The target is a bacterial HAD family hydrolase.

Target sequence: MAAERWATFDCYGTLIDWNGGIRRELVRVFGEERADAQLARYHEIEPALQADGERTYREVMTAAMAELGAPVGEEAGLAAALPSWEPFPEAPAALEEARARGWKLGVLSNTDRDLIESSLAQIGVPFELAIVASEIGSYKPAHAHWLRFFEETDAPRDLHVHVAQSHYHDIVPARELGLRTIWINRYGERREPRPSRELPDLSGVPGALDELVPA

Starting binder: MAKRLSPADALFALKMVEYYEKRPGVPVRFGGFIDAEQAEVLGRIYDAGEFKKAKDPEDLIALAARYQRQ

Co-folded model of the target and the binder:
Amino acid sequence: MAAERWATFDCYGTLIDWNGGIRRELVRVFGEERADAQLARYHEIEPALQADGERTYREVMTAAMAELGAPVGEEAGLAAALPSWEPFPEAPAALEEARARGWKLGVLSNTDRDLIESSLAQIGVPFELAIVASEIGSYKPAHAHWLRFFEETDAPRDLHVHVAQSHYHDIVPARELGLRTIWINRYGERREPRPSRELPDLSGVPGALDELVPA
Amino acid sequence: MAKRLSPADALFALKMVEYYEKRPGVPVRFGGFIDAEQAEVLGRIYDAGEFKKAKDPEDLIALAARYQRQ
């Protein structure tokens, strides 16, 4: 029996345009003039809220909105908006093509079960499994998402590739675990350690996957 | 002769044990290795309480080699 090839994906920032979604909610709550500053602050405060693994992602988002100064009736608005966030335009086609080439897909995300299910429904392409932070009690860049993935699937590490936009949350820890990586460098950053492959968006992912682990 | 534990597999195993030691009561498994024989060797080392003897991948490789000769 031929061993199965697995691609695991980060979701928010990689498949789903979370900055667009977050910014839209910040405009609604704080106004257009403040939205960009509040978006920058959101990304500054979110990691500390995740660090001990004790909050669900819904709770992280709610606490972040409170810290940004959202009125009490608006603090849950970001979590309520997340299910409507849209995929990047190229994501569904790239994922469908990867599946057509024989890749099994997994998603490893710093989120909650119901939230990831809503986001995968927006993407519209089947995934074999999703591993979420609130169920495992741990957030990336800790290693638990990948260790749980290998535990659940028994996938061979040399037939696996991780695909993600965030260098900090995904590329660094995946490299620490000796995993192959495709970095979706949407913003043209220069970072160490180096990925196995670097792409500007998801369009090239099916080809890069086959180059890293041929059929 | 049994296949030697690679440096990449040794690093992965050390990280796996670090992760599981933060989760009391969760059984450790060495899934995700290509070689089931190596996973069994690592399991024996873990069950003996001897992972603490390996501070880096080279230590674990040497320890695994000793177990493989048994």

Every structure and every effect on binding described here was predicted by computation, not measured.

## Trial 1: Y19M and G32E

With Y19M in the binder's first helix and G32E in the loop after it, the variant ranked level with its parent, the starting design. Y19 had rested against target A144 and L147, while methionine lay along L147, R148 and E151. Position 32 lost its backbone hydrogen bond to target R157, but binder F33 gained one, which may have compensated. Neither mutation was kept.

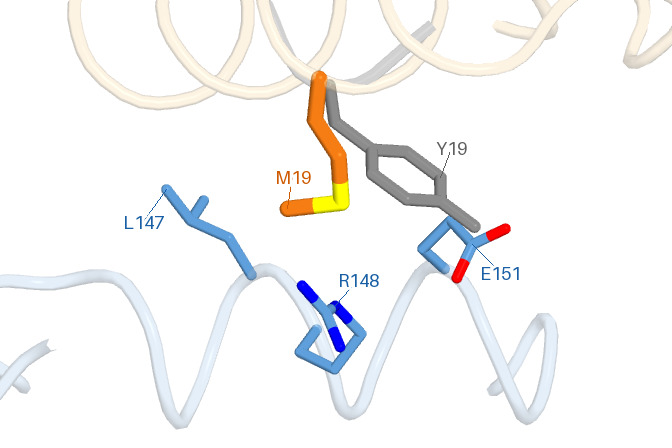
Y19M beside target L147, R148 and E151, with the old binder overlaid on the new pose, the old side chain gray, the new one orange and target residues blue. Throughout, dashed lines are the polar contacts of just the one model drawn; the discussion ignores those that don't recur across predictions.

## Trial 2: K15N and R29F

Combining K15N in the first helix with R29F in the loop scored far below the parent in silico, and the pair was dropped. K15 had lain against target H143 and L177, and R29 had bonded to the target's E151 backbone and formed a salt bridge with D154. Asparagine lacks lysine's reach, and phenylalanine cannot make those polar links. Either loss could explain why the variant had no reliable placement.

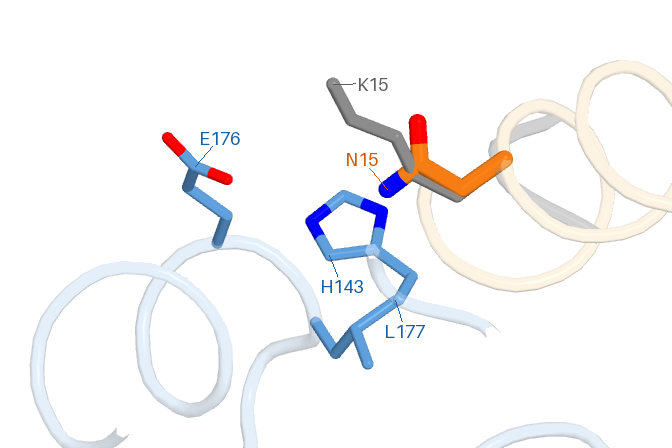
K15N overlaid on the parent's pose, near target H143, E176 and L177.

## Trial 3: R23A

Computed binding went down with the loop mutation R23A. The arginine had sat near target R148, so removing it might have relieved a repulsion between positive charges. Instead the binding pose became uncertain, which that contact does not explain. R23 stayed.

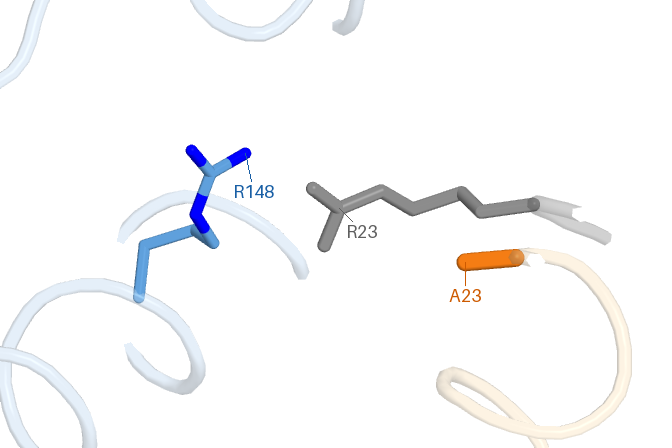
R23A and target R148.

## Trial 4: F12S and I34V

F12S in the first helix, together with I34V in the loop, made the binder much less likely to bind, by the model. F12 had nestled among target L147, F150, R157 and L177, and I34 had leaned on target D158. No dependable pose emerged, and both were discarded. Replacing a large ring with a small polar group in a mostly hydrophobic patch was the likelier cause, though it was not tested alone.

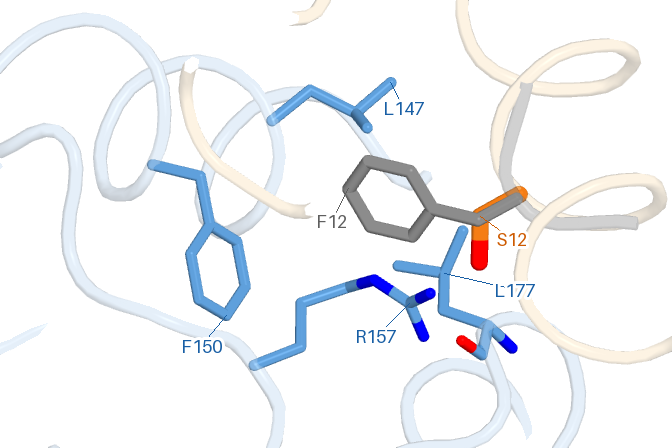
F12S overlaid on the parent's pose, among target L147, F150, R157 and L177.

## Trial 5: P27N and I34K

The loop mutations P27N and I34K left computed binding about where it was. P27 had only grazed target E151, and asparagine found no lasting partner. K34 turned a packing contact with target D158 into a salt bridge. Although the charges matched, such a bridge may gain little when water competes for both partners. The starting design remained the parent.

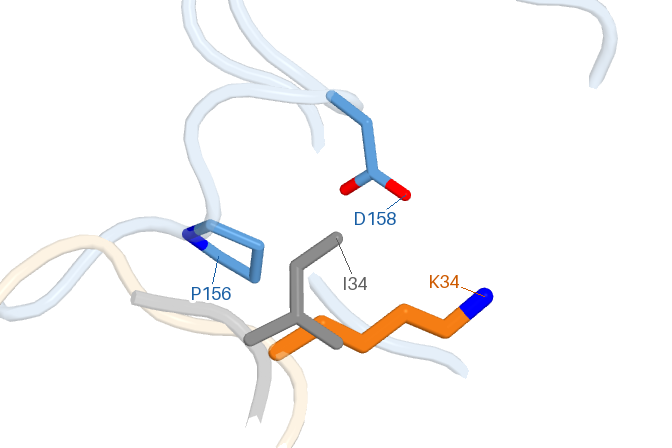
I34K near target P156 and D158.

## Trial 6: A8E and F33M

A variant carrying A8E in the first helix and F33M in the loop outperformed the parent in silico and took its place. A8 had only brushed target R157, whereas E8 made a hydrogen bond with it involving the backbone. M33, like the phenylalanine before it, made only light contact, but its neighbours G32 and I34 added interactions with R157. Binder Y20 lost its hydrogen bond to target E151. A closer fit around R157 may explain the gain, which cannot be assigned to either mutation alone.

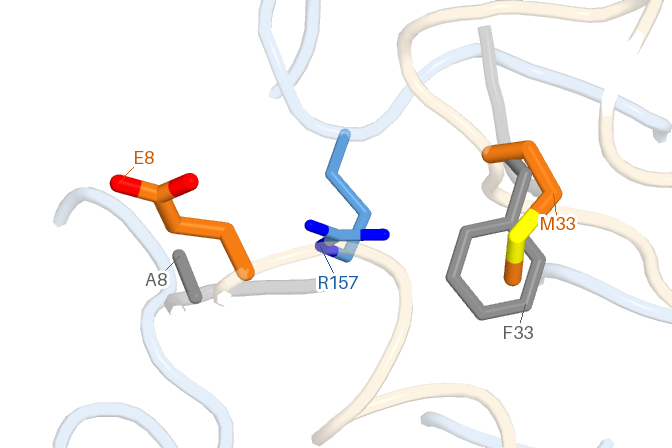
F33M and A8E around target R157.

## Trial 7: G31E

G31E, in the loop, ranked lower than the new parent and was not kept. Glycine had skimmed target F150 and D154, and glutamate skimmed only D154. Binder R23 gained a salt bridge with target E151, but the hydrogen bonds from binder E8 and G32 to target R157 disappeared. In this background, giving up a flexible glycine seemed to shift the loop unfavorably.

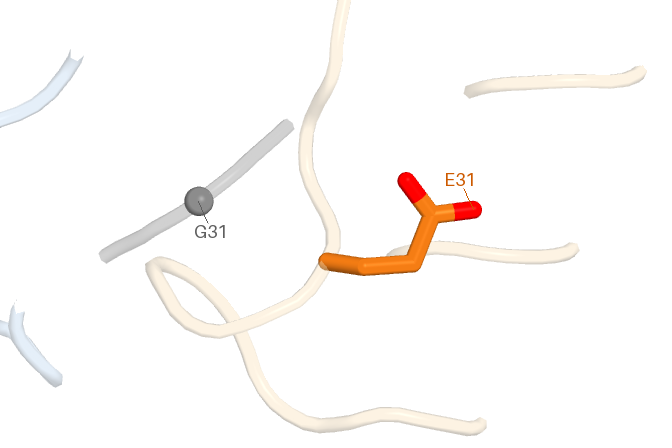
G31E with the old binder overlaid on the new pose and no target residue close enough to show.

## Trial 8: Y20L

Computed binding rose sharply with Y20L in the first helix, and this variant became the parent. Both side chains lay against target E151, but tyrosine had already lost its hydrogen bond there. Binder K15 now reached target L147 and binder R23 settled against target R148, while some contacts elsewhere were lost. Leucine is smaller and well suited to helices, so it may have let this end of the helix seat better. The contacts alone did not account for so large a gain.

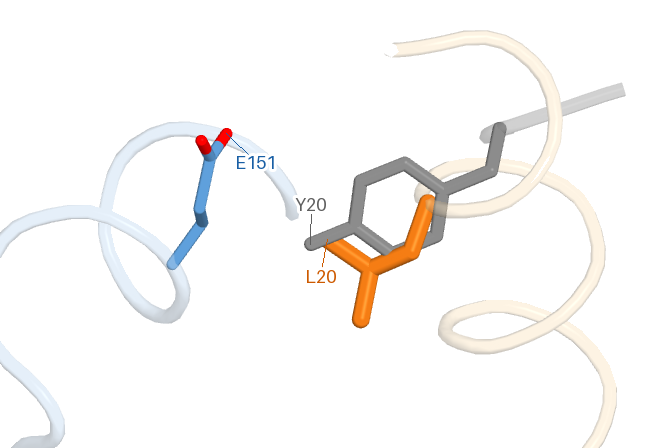
Y20L against target E151.

## Trial 9: D9P and I34M

With D9P in the first helix and I34M in the loop, the design fell far below the parent in the predicted ranking. D9 had formed a salt bridge with target R157, which I34 only brushed. Proline removes that charge and can distort a helix, making it the stronger suspect. The model could not place the variant with confidence, and the parent stood.

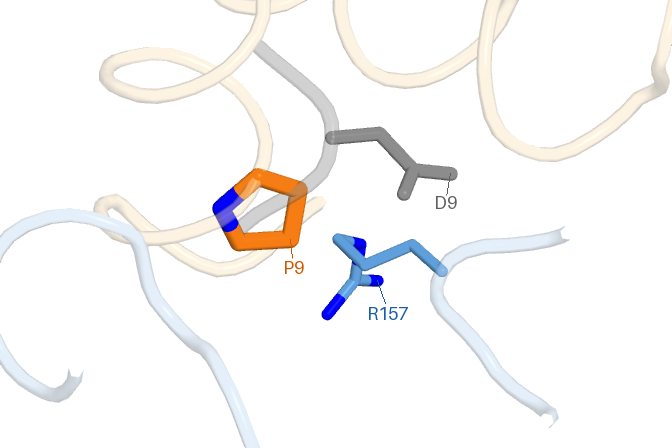
D9P beside target R157.

## Trial 10: Y19V and M33A

Y19V in the first helix and M33A in the loop underperformed badly in silico, and neither was retained. Valine still met target A144, L147 and R148, but lost tyrosine's packing and hydrogen bond with E151. M33, by now lying against target F150 and R157, gave way to an alanine that kept the F150 contact but lost the packing with R157 and a backbone hydrogen bond to D154. Both replacements were probably too short, though their shares could not be separated.

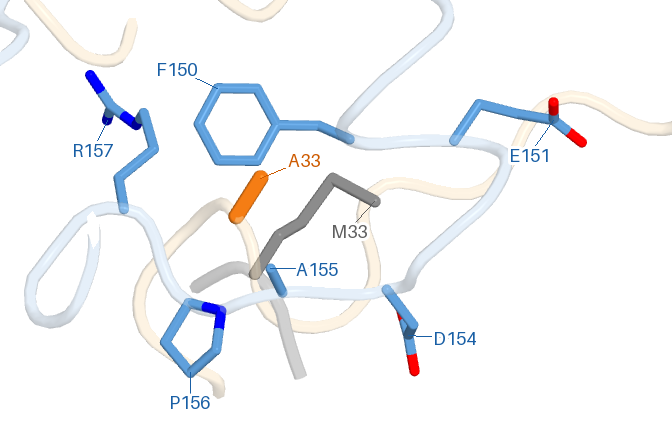
M33A near target F150, E151 and the D154 to R157 stretch.

## Trial 11: M16L and M33F

Pairing M16L in the first helix with M33F in the loop scored below the parent in silico. Leucine preserved methionine's contact with target L147. F33 still lay against target F150 and R157, but the backbone hydrogen bond to D154 was gone, as was binder V26's contact with target E151. A rigid ring may have suited the loop less well than flexible methionine. The pair was set aside.

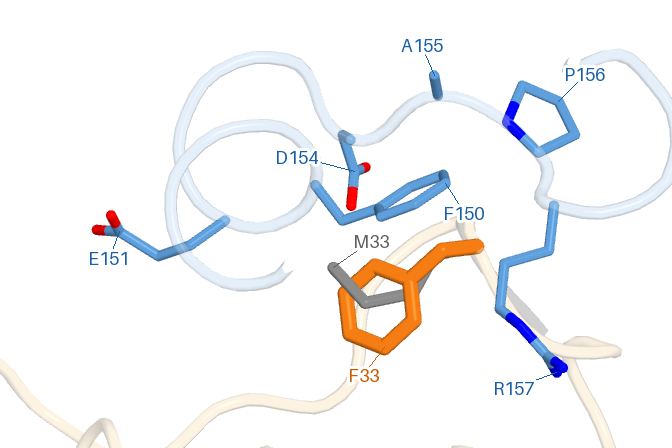
M33F near target F150, E151 and the D154 to R157 stretch.

## Trial 12: G43S

G43S, in the second helix, made no appreciable difference to computed binding and was not adopted. Neither residue had a persistent contact with the target. In the binder loop, R29 regained its links to target E151 and D154 while M33 lost its bond to D154, apparently an even exchange.

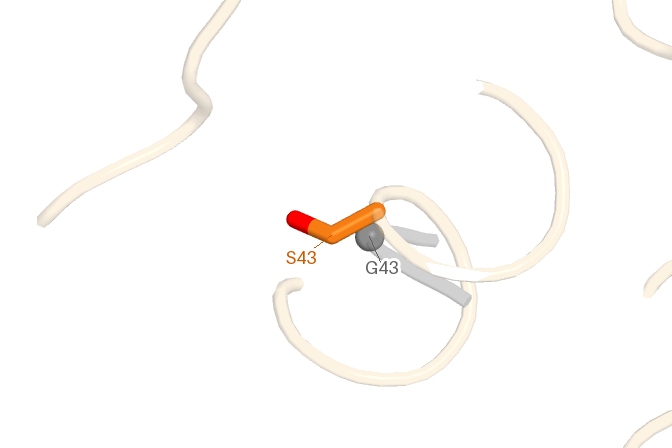
G43S, with no target residue near enough to show.

## Trial 13: D9Q

By the model, D9Q in the first helix left the binder far less likely to bind. Glutamine can form hydrogen bonds but is neutral, so it could not replace aspartate's salt bridge with target R157, and no convincing pose was found. Together with the proline variant, this single mutation suggested that the charge pair anchored the helix. D9 was retained.

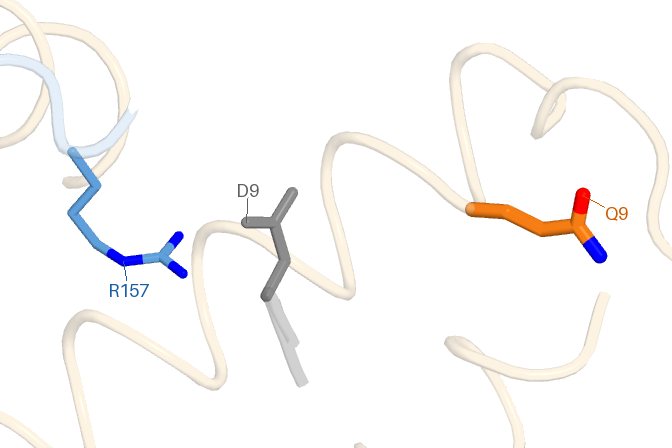
D9Q overlaid on the parent's pose, beside target R157.

## Trial 14: F30W

The loop mutation F30W lowered computed binding and was rejected. Phenylalanine had been at the fringe of target D154, and tryptophan made no sustained target contact. Binder G32 and M33 both lost backbone hydrogen bonds to D154, suggesting that the bulkier ring disturbed the loop's shape.

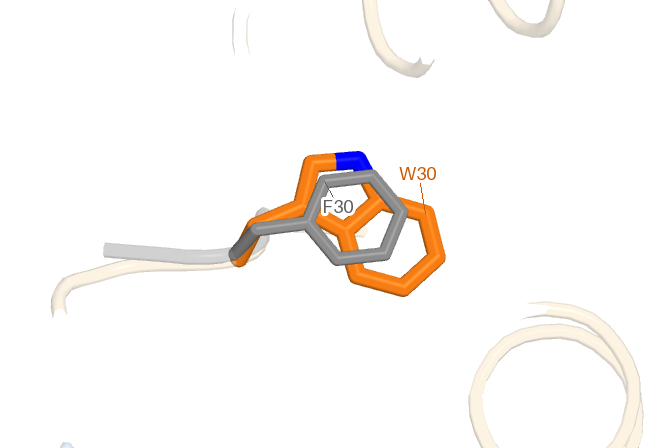
F30W, with no target residue within drawing range.

## Trial 15: E8S and M16R

Two mutations in the first helix, E8S and M16R, ranked far lower than the parent and went no further. S8 made a hydrogen bond to target R157, which E8 had by then only grazed. R16 traded contact with target L147 for a salt bridge with D154, while binder M33 lost its hold on target F150 and D154. The new polar links apparently did not repay the lost hydrophobic packing, although neither mutation was isolated.

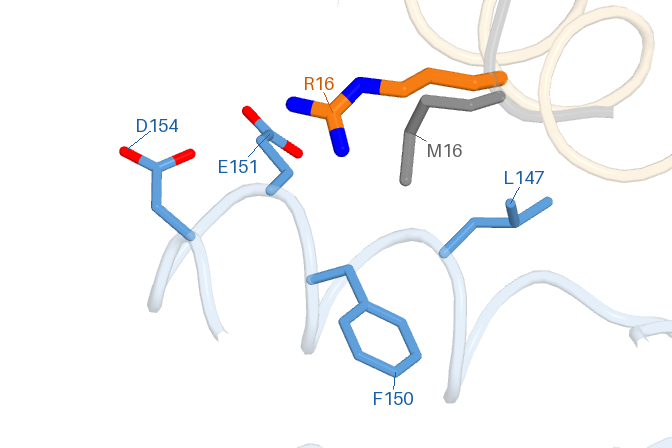
M16R among target L147, F150, E151 and D154.

## Trial 16: M16L and G31E

Together, M16L in the first helix and G31E in the loop scored far above the parent in silico, and both were carried forward. Their own contacts hardly changed: L16 lay against target L147, and E31 skimmed target D154. Elsewhere, binder L11 reached target E176, F12 reached L179, and R29 bonded to the E151 backbone, while the loop's backbone bonds to D154 were lost.

Each mutation had appeared in a lower-ranking variant, M16L alongside M33F and G31E before Y20L was present. Their effects therefore seemed to depend on context, perhaps through a small shift in how the whole binder sat.

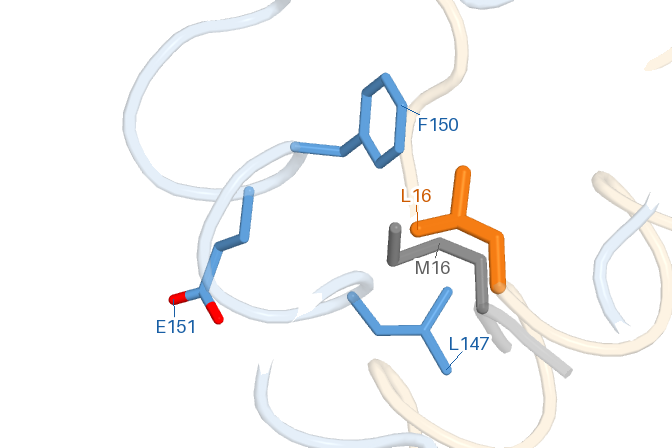
M16L among target L147, F150 and E151.

## Trial 17: E8Q and L20V

Computed binding dropped steeply when E8Q and L20V were introduced into the first helix. Q8 came to rest on target G178, but valine scarcely reached target E151, where leucine had fitted. Binder Y19 also lost its hydrogen bond to E151. Valine's shorter reach and weaker helix preference could be responsible, as could the loss of a negative charge near target R157. The parent was unchanged.

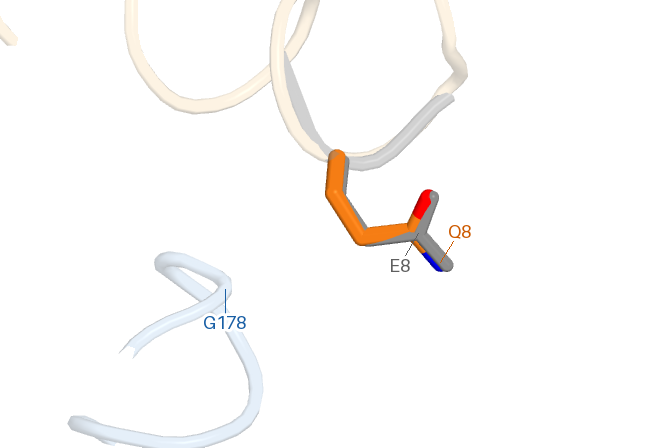
E8Q beside target G178, with the old binder overlaid on the new pose.

## Trial 18: F12V

F12V, in the first helix, underperformed the parent by a wide margin in silico and was discarded. The ring had spanned target F150, R157 and L179, whereas valine reached only L177. Binder L11 and K15 also lost contact with L177. As with the serine variant, a small side chain seemed unable to fill this site, even a hydrophobic one.

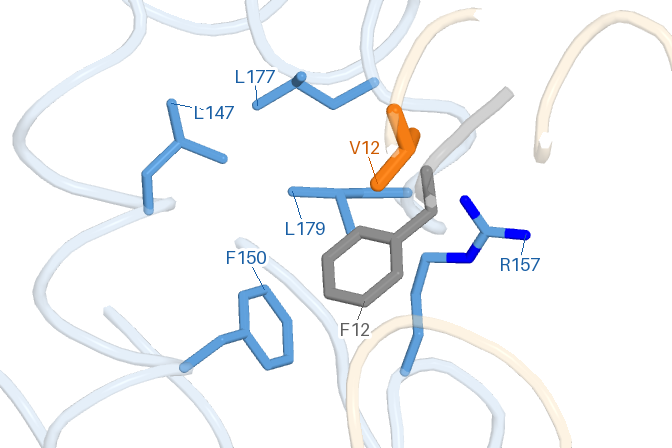
F12V among target L147, F150, R157, L177 and L179.

## The final design

The best design came from trial 16 and carried A8E, M16L, Y20L, G31E and F33M. It ranked far higher than the start, with a confidently predicted interface.

Final binder: MAKRLSPEDALFALKLVEYLEKRPGVPVRFEGMIDAEQAEVLGRIYDAGEFKKAKDPEDLIALAARYQRQ

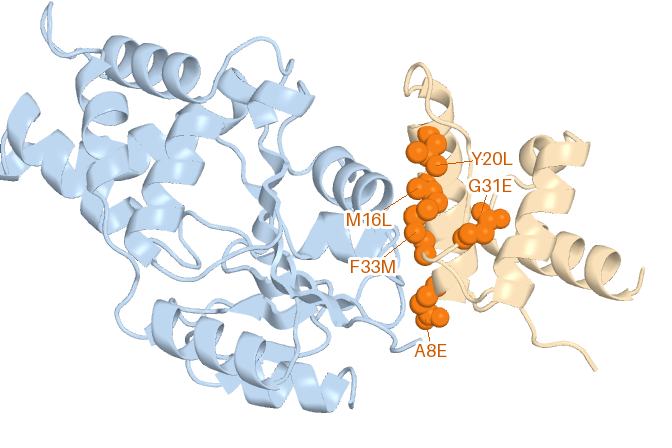
The final complex, with the target pale blue, the binder pale orange and side chains that differ from the start shown as orange spheres.

## What the target wants

The predictions favored a helix and an adjoining loop covering the target's hydrophobic patch at L147, F150, L177 and L179 and pairing with the charges around it. The clearest preferences, each supported by a single mutation, were aspartate at binder position 9 opposite target R157, a large aromatic at 12 beside target F150, and leucine over tyrosine at 20 against target E151.

The other helix preferences rested on paired mutations or contacts alone. They were leucine at 16 against target L147, tyrosine at 19 bonding to target R148 and E151, and L11 and the long K15 side chain covering target L177. In the loop, the predictions favored methionine at 33, against target F150 with its backbone bonded to R157, and arginines at 23 and 29, which ended up paired with target E151 and D154 respectively. E8 and E31 arrived in successful pairs but had no proven benefit of their own.

Variants generally fared worse in silico when they neutralized D9, shortened the side chains at 12, 15, 19, 23 or 33, went down to valine at 20, put a charge at 16 or enlarged F30. A new salt bridge alone was a poor guide to improvement, and mutations that failed in one setting could be worth retesting in another.